# Designing a minibinder against a bacterial cytochrome c domain-containing protein

Target sequence: MKKIVIFLGLSAALFANDAYVGTPAKILDKVGGKEIGQLFVGAKVKVLKDSGNFAEVEYNGFVPGEGNTAYARLGVLESDISVKNDKNFKKNGVQKDDYDNEWIKVSVKGVVDKKALKSNLDEVYKPGEELFKERCGACHALHGYDEFNVNVWPSVIKTMIGNAGLDETETQTLTRFLQSKAPIE

Starting binder sequence: QRMTAEEMLEAVMADPEEFLERVRRQAEESEDPRARRQAEQLIFQIRAYVGDRAAVRVLITRFLRDQ

Structure prediction before any mutation:
């Protein structure tokens, strides 16, 4: 008979291990070390070790063939991380998307400022929804979240940056929220 | 269509604005609203990822398969 204590311990560990990037964050090779990349708003990481003001994290994602940017899902250009050098990616296999493009499964380990991390996606997406209603509806007709497909939203938001007064964090937050609501097709 | 995914990719990487203007003009000459909408979406998507060959390839292969 399995003990209730063992089951409860596993559940607590699973919730403590995941975090989401709420503010763009540098990822370093070690505390006080060199920047190896930047994590974008909405990226999911595993917290390996919580150490004072920093967390050791592991990012896992997909690179479409080549390059320094990894994405959250196959076939979807939801940006999670940009690395300084493609050798900063540990390559963990290859997988094809529905259109026969090869994607490289990658991981990155490093340290990030804990202040950039949120415990759940709602803390990331809710500000994005508020930004959309406040900034995108005020000067234009308000569009539905599904008006554009997931890979179109980044370019739509880019054309709005100057008119909407978005800073970099707000741009990432809004874009990632809209991508979470948009149809893939 | 006449172009393969690789030919489209090379055209985009060689001169993205010339390629996108050609797509825009061809869509305007088409009386098919679906073709115009697809071309407009491709233009927006490619502009977000100009200079990123790998991302542009993802967008192009998707566009061609949906034709």
């Amino acid at each position: 008979m399995k003990k209730i204590v063992i089951f409860l311990g596993l559940s607590a560990a699973l919730f403590a291990n995941d975090a989401y990037v709420g503010t763009p964050a540098k990822i370093l090779d070690k505390v006080g070390g060199k920047e190896i990349g930047q994590l974008f708003v909405g990226a999911k990481v595993k917290v390996l070790k919580d150490s004072g003001n920093f967390a050791e994290v592991e990012y896992n994602g997909f690179v479409p063939g080549e390059g320094n940017t990894a994405y959250a899902r196959l076939g979807v250009l939801e940006s999670d991380i940009s690395v300084k050098n493609d050798k900063n990616f540990k390559k963990n296999g290859v997988q094809k998307d529905d259109y026969d493009n090869e994607w490289i499964k990658v991981s990155v380990k490093g340290v990030v400022d804990k202040k950039a991390l949120k415990s759940n996606l709602d803390e990331v997406y809710k500000p994005g929804e508020e930004l959309f209603k406040e900034r995108c509806g005020a000067c234009h007709a308000l569009h539905g979240y599904d008006e554009f497909n997931v890979n179109v939203w980044p370019s739509v938001i880019k054309t709005m940056i100057g008119n909407a007064g978005l800073d970099e964090t707000e741009t990432q937050t809004l874009t990632r929220f809209l991508q979470s609501k948009a149809p893939i097709e | 269509q006449r172009m393969t995914a690789e030919e489209m990719l090379e055209a985009v990487m060689a001169d993205p604005e010339e390629f996108l203007e050609r797509v825009r003009r061809q869509a305007e000459e088409s009386e098919d609203p679906r073709a115009r909408r697809q071309a407009e979406q491709l233009i927006f998507q490619i502009r977000a990822y100009v200079g990123d060959r790998a991302a542009v390839r993802v967008l192009i292969t998707r566009f061609l398969r949906d034709q």

All structures and outcomes described here are computational predictions that have not been tested experimentally.

## 1. Ala55→Val

The first candidate carries Ala55→Val in binder helix 4, and predicted binding is improved. Both residues pack against Leu77 in a target loop, but valine's extra methyl groups probably fit this hydrophobic neighbor more closely. Nearby, binder Phe44 gains contact with target Thr159, and binder Gln45 trades packing on target Asn151 for a hydrogen bond to its backbone. Val55 is carried forward.

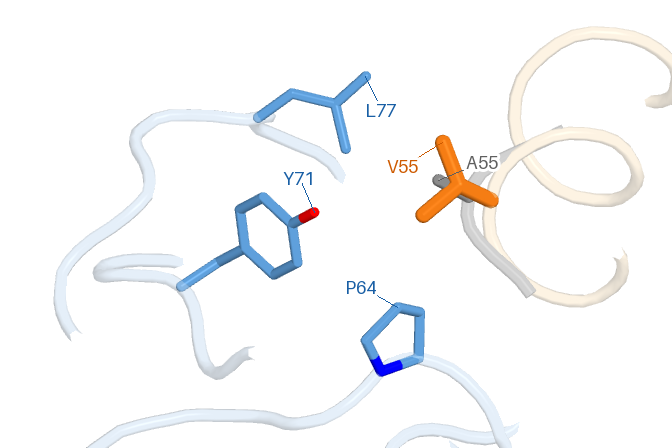
Ala55→Val beside target Pro64, Tyr71 and Leu77, with the old side chain gray, the new one orange and target residues blue. Only one of the repeated predictions is pictured each time, with dashes for its possible hydrogen bonds; some don't hold up in repeat predictions, and the text doesn't count them.

## 2. Val55→Phe

With Val55→Phe, predicted affinity falls sharply from the best design so far. The ring keeps target Leu77 and reaches Pro154, but binder Tyr49 and Leu59 lose Leu77, and binder Arg62 loses its hydrogen bond to the target Gly75 backbone. Phenylalanine seems too bulky to fit without displacing its neighbors. Valine stays.

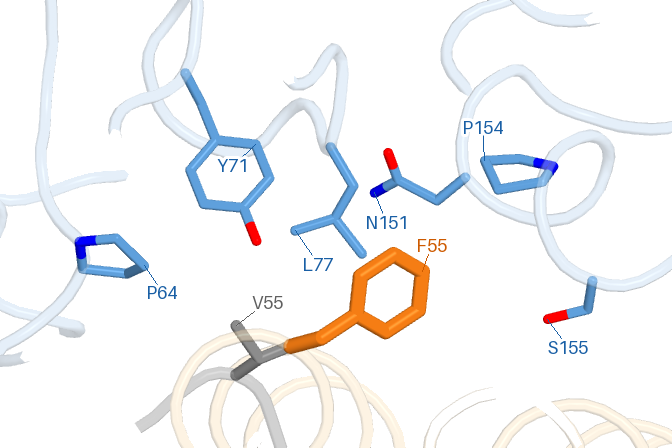
Val55→Phe with target residues including Tyr71, Leu77 and Pro154.

## 3. Phe44→Leu

Phe44→Leu, in binder helix 3, is predicted to boost binding. Leucine preserves the packing on target Thr159, although the backbone hydrogen bond to target Ser155 disappears. A smaller hydrophobic side chain may sit more comfortably against this target helix, but the contacts alone do not explain the gain. Leu44 joins Val55 in the best design so far.

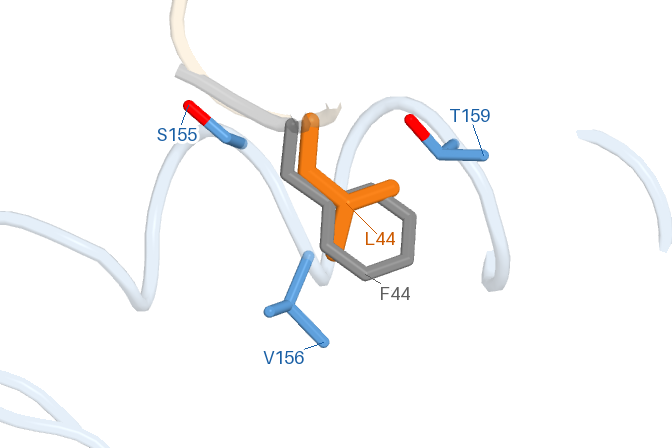
Phe44→Leu beside target Ser155, Val156 and Thr159.

## 4. Val55→Ala

The reversion Val55→Ala makes the modelled interaction much weaker. Alanine still touches target Leu77, and several contacts of the starting design return, including binder Tyr49's hydrogen bond to the Leu77 backbone. They evidently cannot replace valine's bulk, which suggests that a close fit here matters more. Val55 is retained.

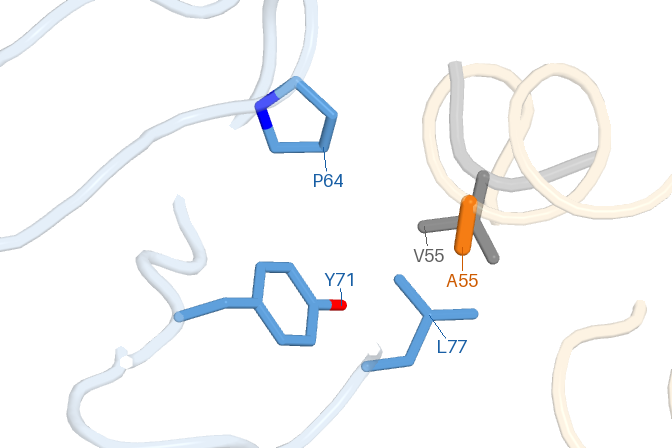
Val55→Ala near target Pro64, Tyr71 and Leu77.

## 5. Leu44→His and Arg65→Trp

Combining Leu44→His with Arg65→Trp greatly reduces predicted binding. The more polar histidine gives up target Thr159 and only grazes Val152 and Ser155. Near the end of binder helix 4, tryptophan keeps the packing on target Tyr99 but loses arginine's hydrogen bond to the Asp98 backbone. Either mutation could be responsible, and neither is kept.

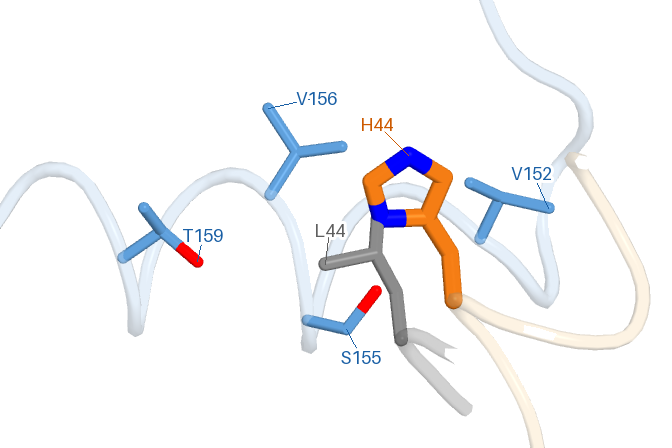
Leu44→His with target Val152, Ser155, Val156 and Thr159.

## 6. Ala54→Phe

Ala54→Phe, early in binder helix 4, leaves predicted binding essentially unchanged. Alanine touches target Pro64, whereas the ring extends over Gly65 and Glu66 as well, and binder Arg57 gains a hydrogen bond to target Asn101. The added surface is partly polar and may offer an aromatic ring little reward. The mutation is not adopted.

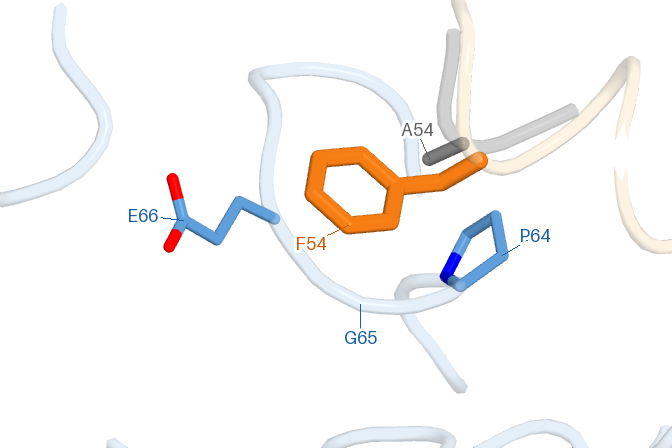
Ala54→Phe beside target Pro64, Gly65 and Glu66.

## 7. Arg65→Lys

Predicted affinity holds about steady with Arg65→Lys. Lysine preserves the positive charge and the packing on target Tyr99, but not the hydrogen bond to the target Asp98 backbone. That bond therefore appears dispensable. Arginine remains in place.

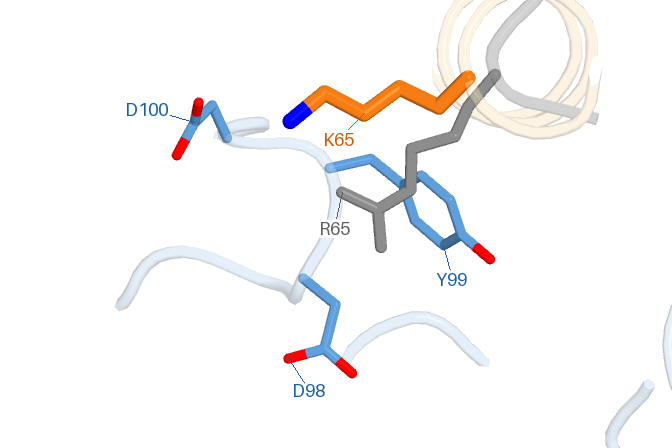
Arg65→Lys near target Asp98, Tyr99 and Asp100.

## 8. Gln45→Lys and Val55→Gln

This candidate pairs Gln45→Lys with Val55→Gln, and predicted binding is reduced. In binder helix 3, Lys45 packs on target Asn151 and Val152 without glutamine's hydrogen bond to the Asn151 backbone. Binder Ala48 also loses its backbone hydrogen bond to target Lys158.

Binder Gln55 touches target Pro64, Tyr71 and Leu77 and hydrogen-bonds to Tyr71. Stripping water from its amide in this largely hydrophobic patch may cost more than the bond returns, although the two mutations cannot be judged separately. Both are dropped.

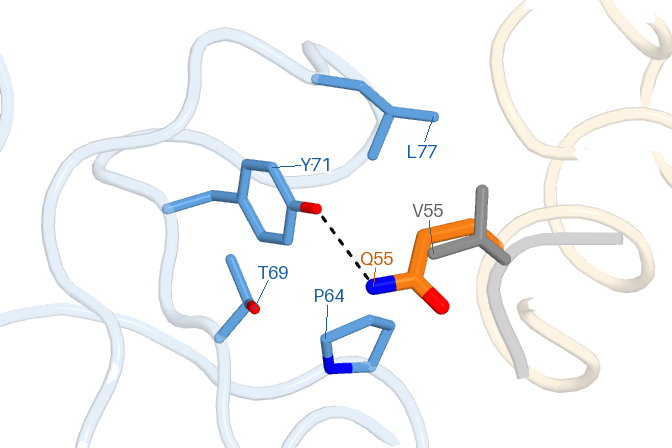
Val55→Gln among target Pro64, Thr69, Tyr71 and Leu77.

## 9. Gln45→Met

Gln45→Met makes little difference to the modelled interaction. Methionine packs on target Asn151 and Val152, while the hydrogen bonds from binder residue 45 to Asn151 and from binder Ala48 to target Lys158 are lost. Packing by a flexible, unbranched side chain may make up for them. Gln45 stays.

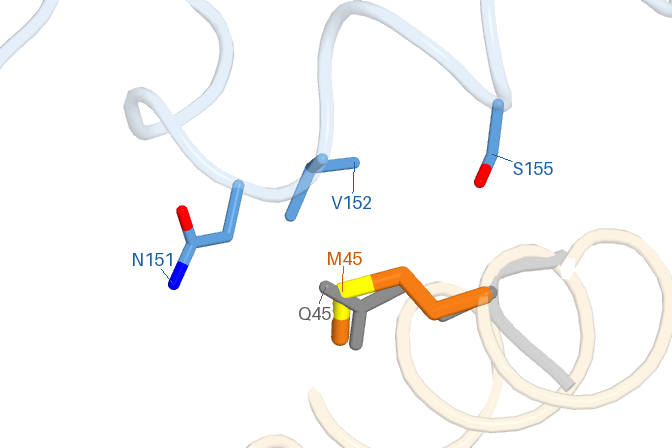
Gln45→Met beside target Asn151, Val152 and Ser155.

## 10. Tyr49→Asn and Val55→Phe

Together, Tyr49→Asn and Val55→Phe are predicted to diminish binding severely. At the end of binder helix 3, asparagine exchanges tyrosine's packing on target Leu77 for hydrogen bonds to Ser155 and Lys158. Binder Phe55 still touches Leu77, but binder Gln41 loses target Val152. Phe55 was already costly in candidate 2, so the effect of Asn49 is uncertain, except that it provides no rescue. The pair is discarded.

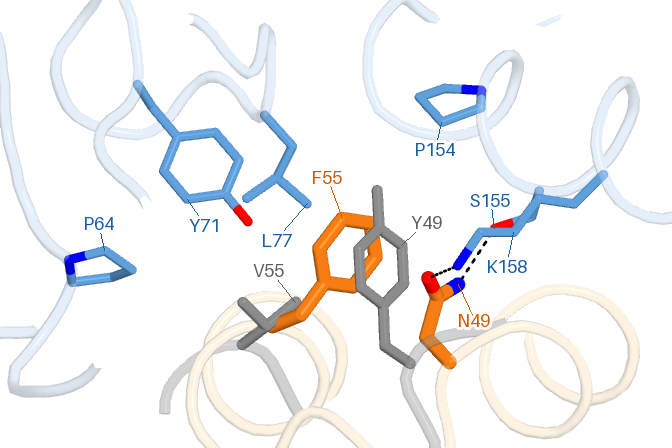
Tyr49→Asn and Val55→Phe with target residues including Leu77, Ser155 and Lys158.

## 11. Gln41→Asp

After Gln41→Asp in binder helix 3, predicted binding is about the same. Aspartate is shorter and negatively charged, yet it packs on target Val152 as glutamine does. This tolerance suggests that the side chain remains partly exposed to water. The mutation is not carried forward.

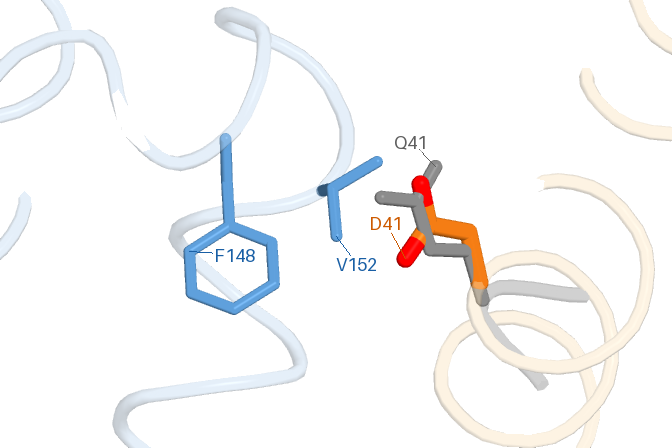
Gln41→Asp near target Phe148 and Val152.

## 12. Leu59→Asp

The modelled interaction gets far weaker with Leu59→Asp in binder helix 4. Both residues only brush target Leu77, and binder Arg57 gains a hydrogen bond to target Asn101, so the contacts do not account for the drop. A charge may be poorly tolerated beside Leu77, or aspartate may disturb the binder's own helix packing. Leucine is kept.

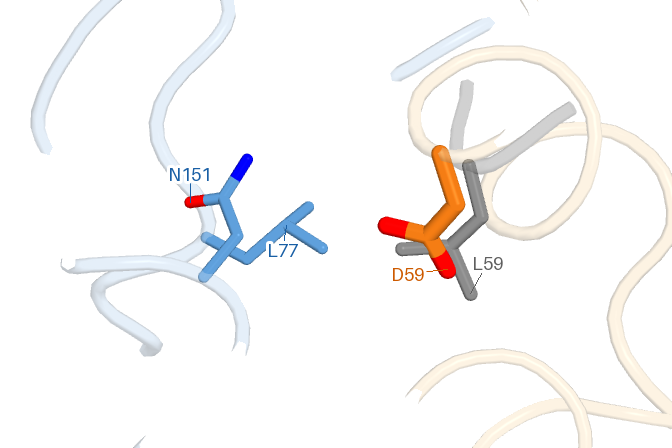
Leu59→Asp near target Leu77 and Asn151.

## 13. Arg37→Met

Arg37→Met, in binder helix 3, has no clear effect on predicted affinity. Arginine donates a hydrogen bond to the backbone of Glu147 in a target loop, while methionine makes no lasting contact with the target. The bond probably contributes little because water can substitute for it. Arg37 stays.

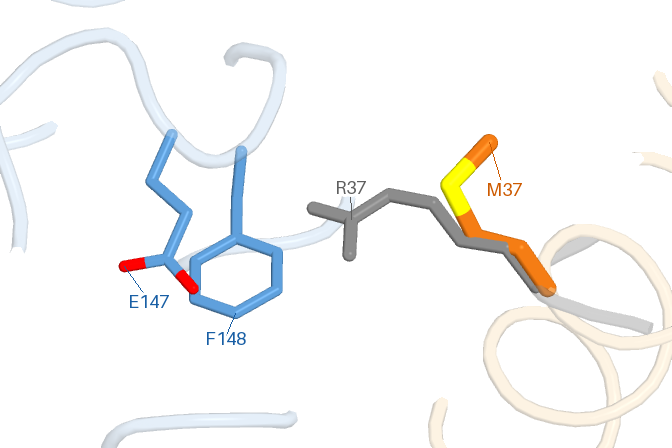
Arg37→Met beside target Glu147 and Phe148.

## 14. Arg37→Met and Gln45→Leu

When Arg37→Met is joined by Gln45→Leu, predicted affinity falls. Met37 again gives up target Glu147. Leu45 packs on target Asn151 and Val152 but loses the hydrogen bond to Asn151, and binder Ala48 loses its bond to target Lys158.

Since Met37 alone is neutral, the cause is probably Leu45 or the combination. Met45 loses the same bonds without penalty, so leucine's branched shape may fit less well, or the separate losses may add up. Neither mutation is kept.

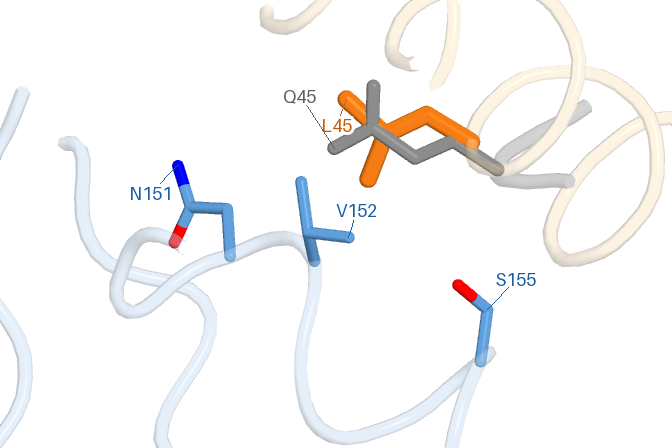
Gln45→Leu with target Asn151, Val152 and Ser155.

## 15. Ala54→Gly and Leu59→Val

With Ala54→Gly and Leu59→Val, both in binder helix 4, predicted affinity rises. Glycine retains only a faint contact with target Pro64, and valine, like leucine, just skims target Leu77. Binder Arg57 gains a hydrogen bond to target Asn101, but that bond also appears in candidates 6 and 12 without any overall benefit.

The smaller residues may let the helix settle more closely while keeping position 59 hydrophobic. Neither can be credited alone, and both enter the best design so far.

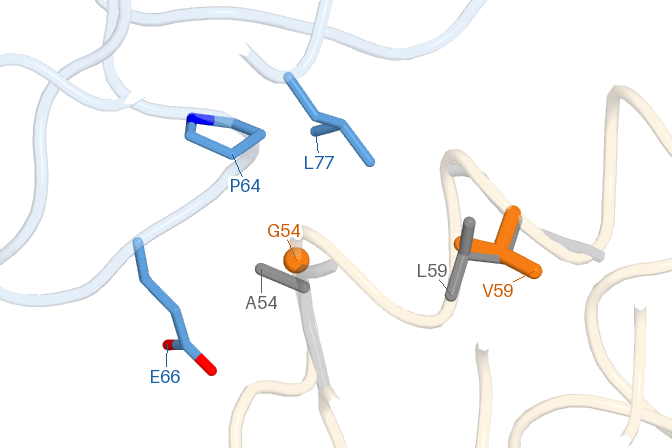
Ala54→Gly and Leu59→Val with target Pro64, Glu66 and Leu77.

## 16. Ala48→Leu

Predicted binding is effectively unchanged by Ala48→Leu in binder helix 3. Alanine packs on target Ser155, and its backbone hydrogen-bonds to target Lys158. Leucine spreads across Pro154, Ser155 and Lys158 but loses that bond, so the gain and loss may cancel. Alanine is retained.

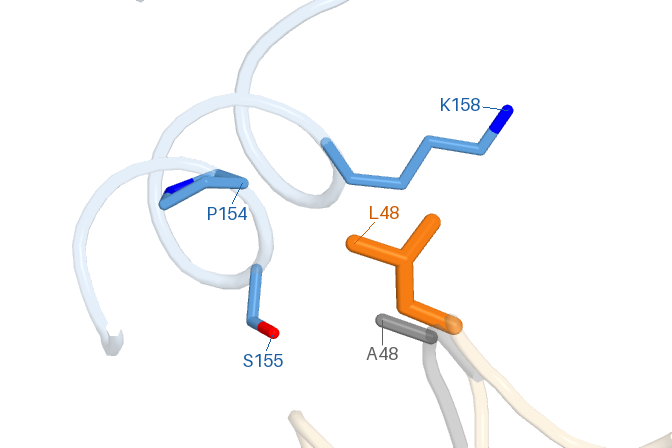
Ala48→Leu against target Pro154, Ser155 and Lys158.

## 17. Arg62→His

Arg62→His, in binder helix 4, leaves the modelled interaction about as strong as before. Histidine keeps the packing on target Tyr99 but loses the hydrogen bond to the target Ile184 backbone. Meanwhile, binder Arg57 gains one to the target Asp100 backbone, which may compensate. Arg62 stays.

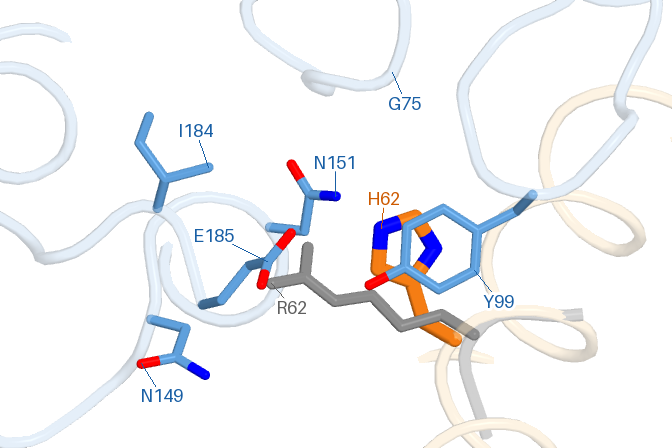
Arg62→His with target residues including Tyr99, Ile184 and Glu185.

## 18. Leu44→Val

Leu44→Val produces no appreciable change in predicted binding. In the best design so far, Leu44 only lightly touches target Ser155, Val156 and Thr159, whereas valine packs on Ser155. Either aliphatic side chain appears adequate against this helix, and leucine is kept.

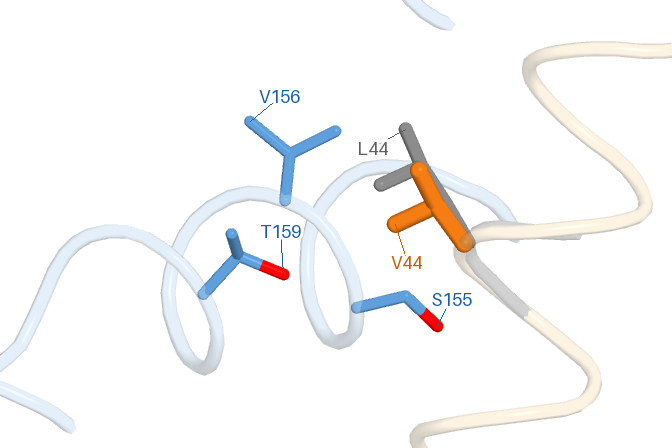
Leu44→Val beside target Ser155, Val156 and Thr159.

## The final design

The best design overall is candidate 15, which carries Phe44→Leu, Ala54→Gly, Ala55→Val and Leu59→Val. Its predicted binding is greatly improved over the starting design, and its interface is modelled with confidence.

Final binder sequence: QRMTAEEMLEAVMADPEEFLERVRRQAEESEDPRARRQAEQLILQIRAYVGDRGVVRVVITRFLRDQ

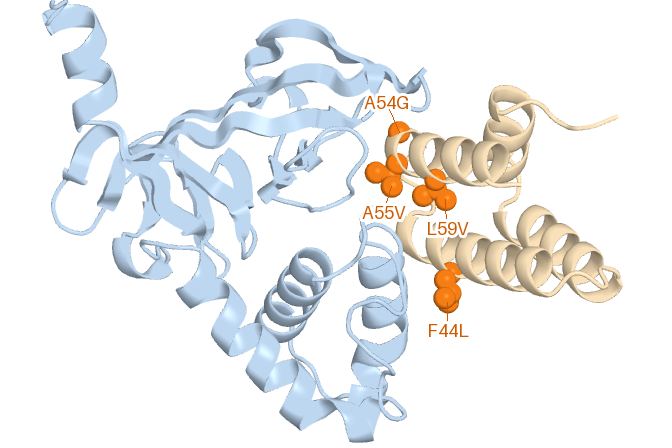
The final complex, with the target pale blue, the binder pale orange and side chains that differ from the start as orange spheres.

## What this target wants from a binder

The predictions favor a close hydrophobic fit around target Leu77. Binder position 55 is the clearest case: valine packs on target Tyr71 and Leu77, while alanine seems too small and phenylalanine too large. Binder Tyr49 also covers Leu77. Nearby, the predictions favor Gly54 and Val59 as a pair, with position 59 remaining hydrophobic.

Binder helix 3 lies along the target surface from Asn151 to Thr159. Here the models favor leucine or valine at position 44, accept glutamine or methionine at 45, and tolerate the replacements tried singly at 37, 41 and 48.

In helix 4, binder Arg57, Val58 and Thr61 engage target Asn101, with Val58 also touching Trp103, though none of these binder residues was varied. Binder positions 62 and 65 pack on target Tyr99, which arginine at either, histidine at 62 or lysine at 65 can do with similar predicted binding.

The choices to avoid are alanine or phenylalanine at 55 and aspartate at 59. His44, Lys45, Leu45, Asn49, Gln55 and Trp65 call for caution, since each appears only in a combination that lowers predicted affinity. Across these candidates, the predictions reward suitable side-chain size and hydrophobicity more consistently than added hydrogen bonds.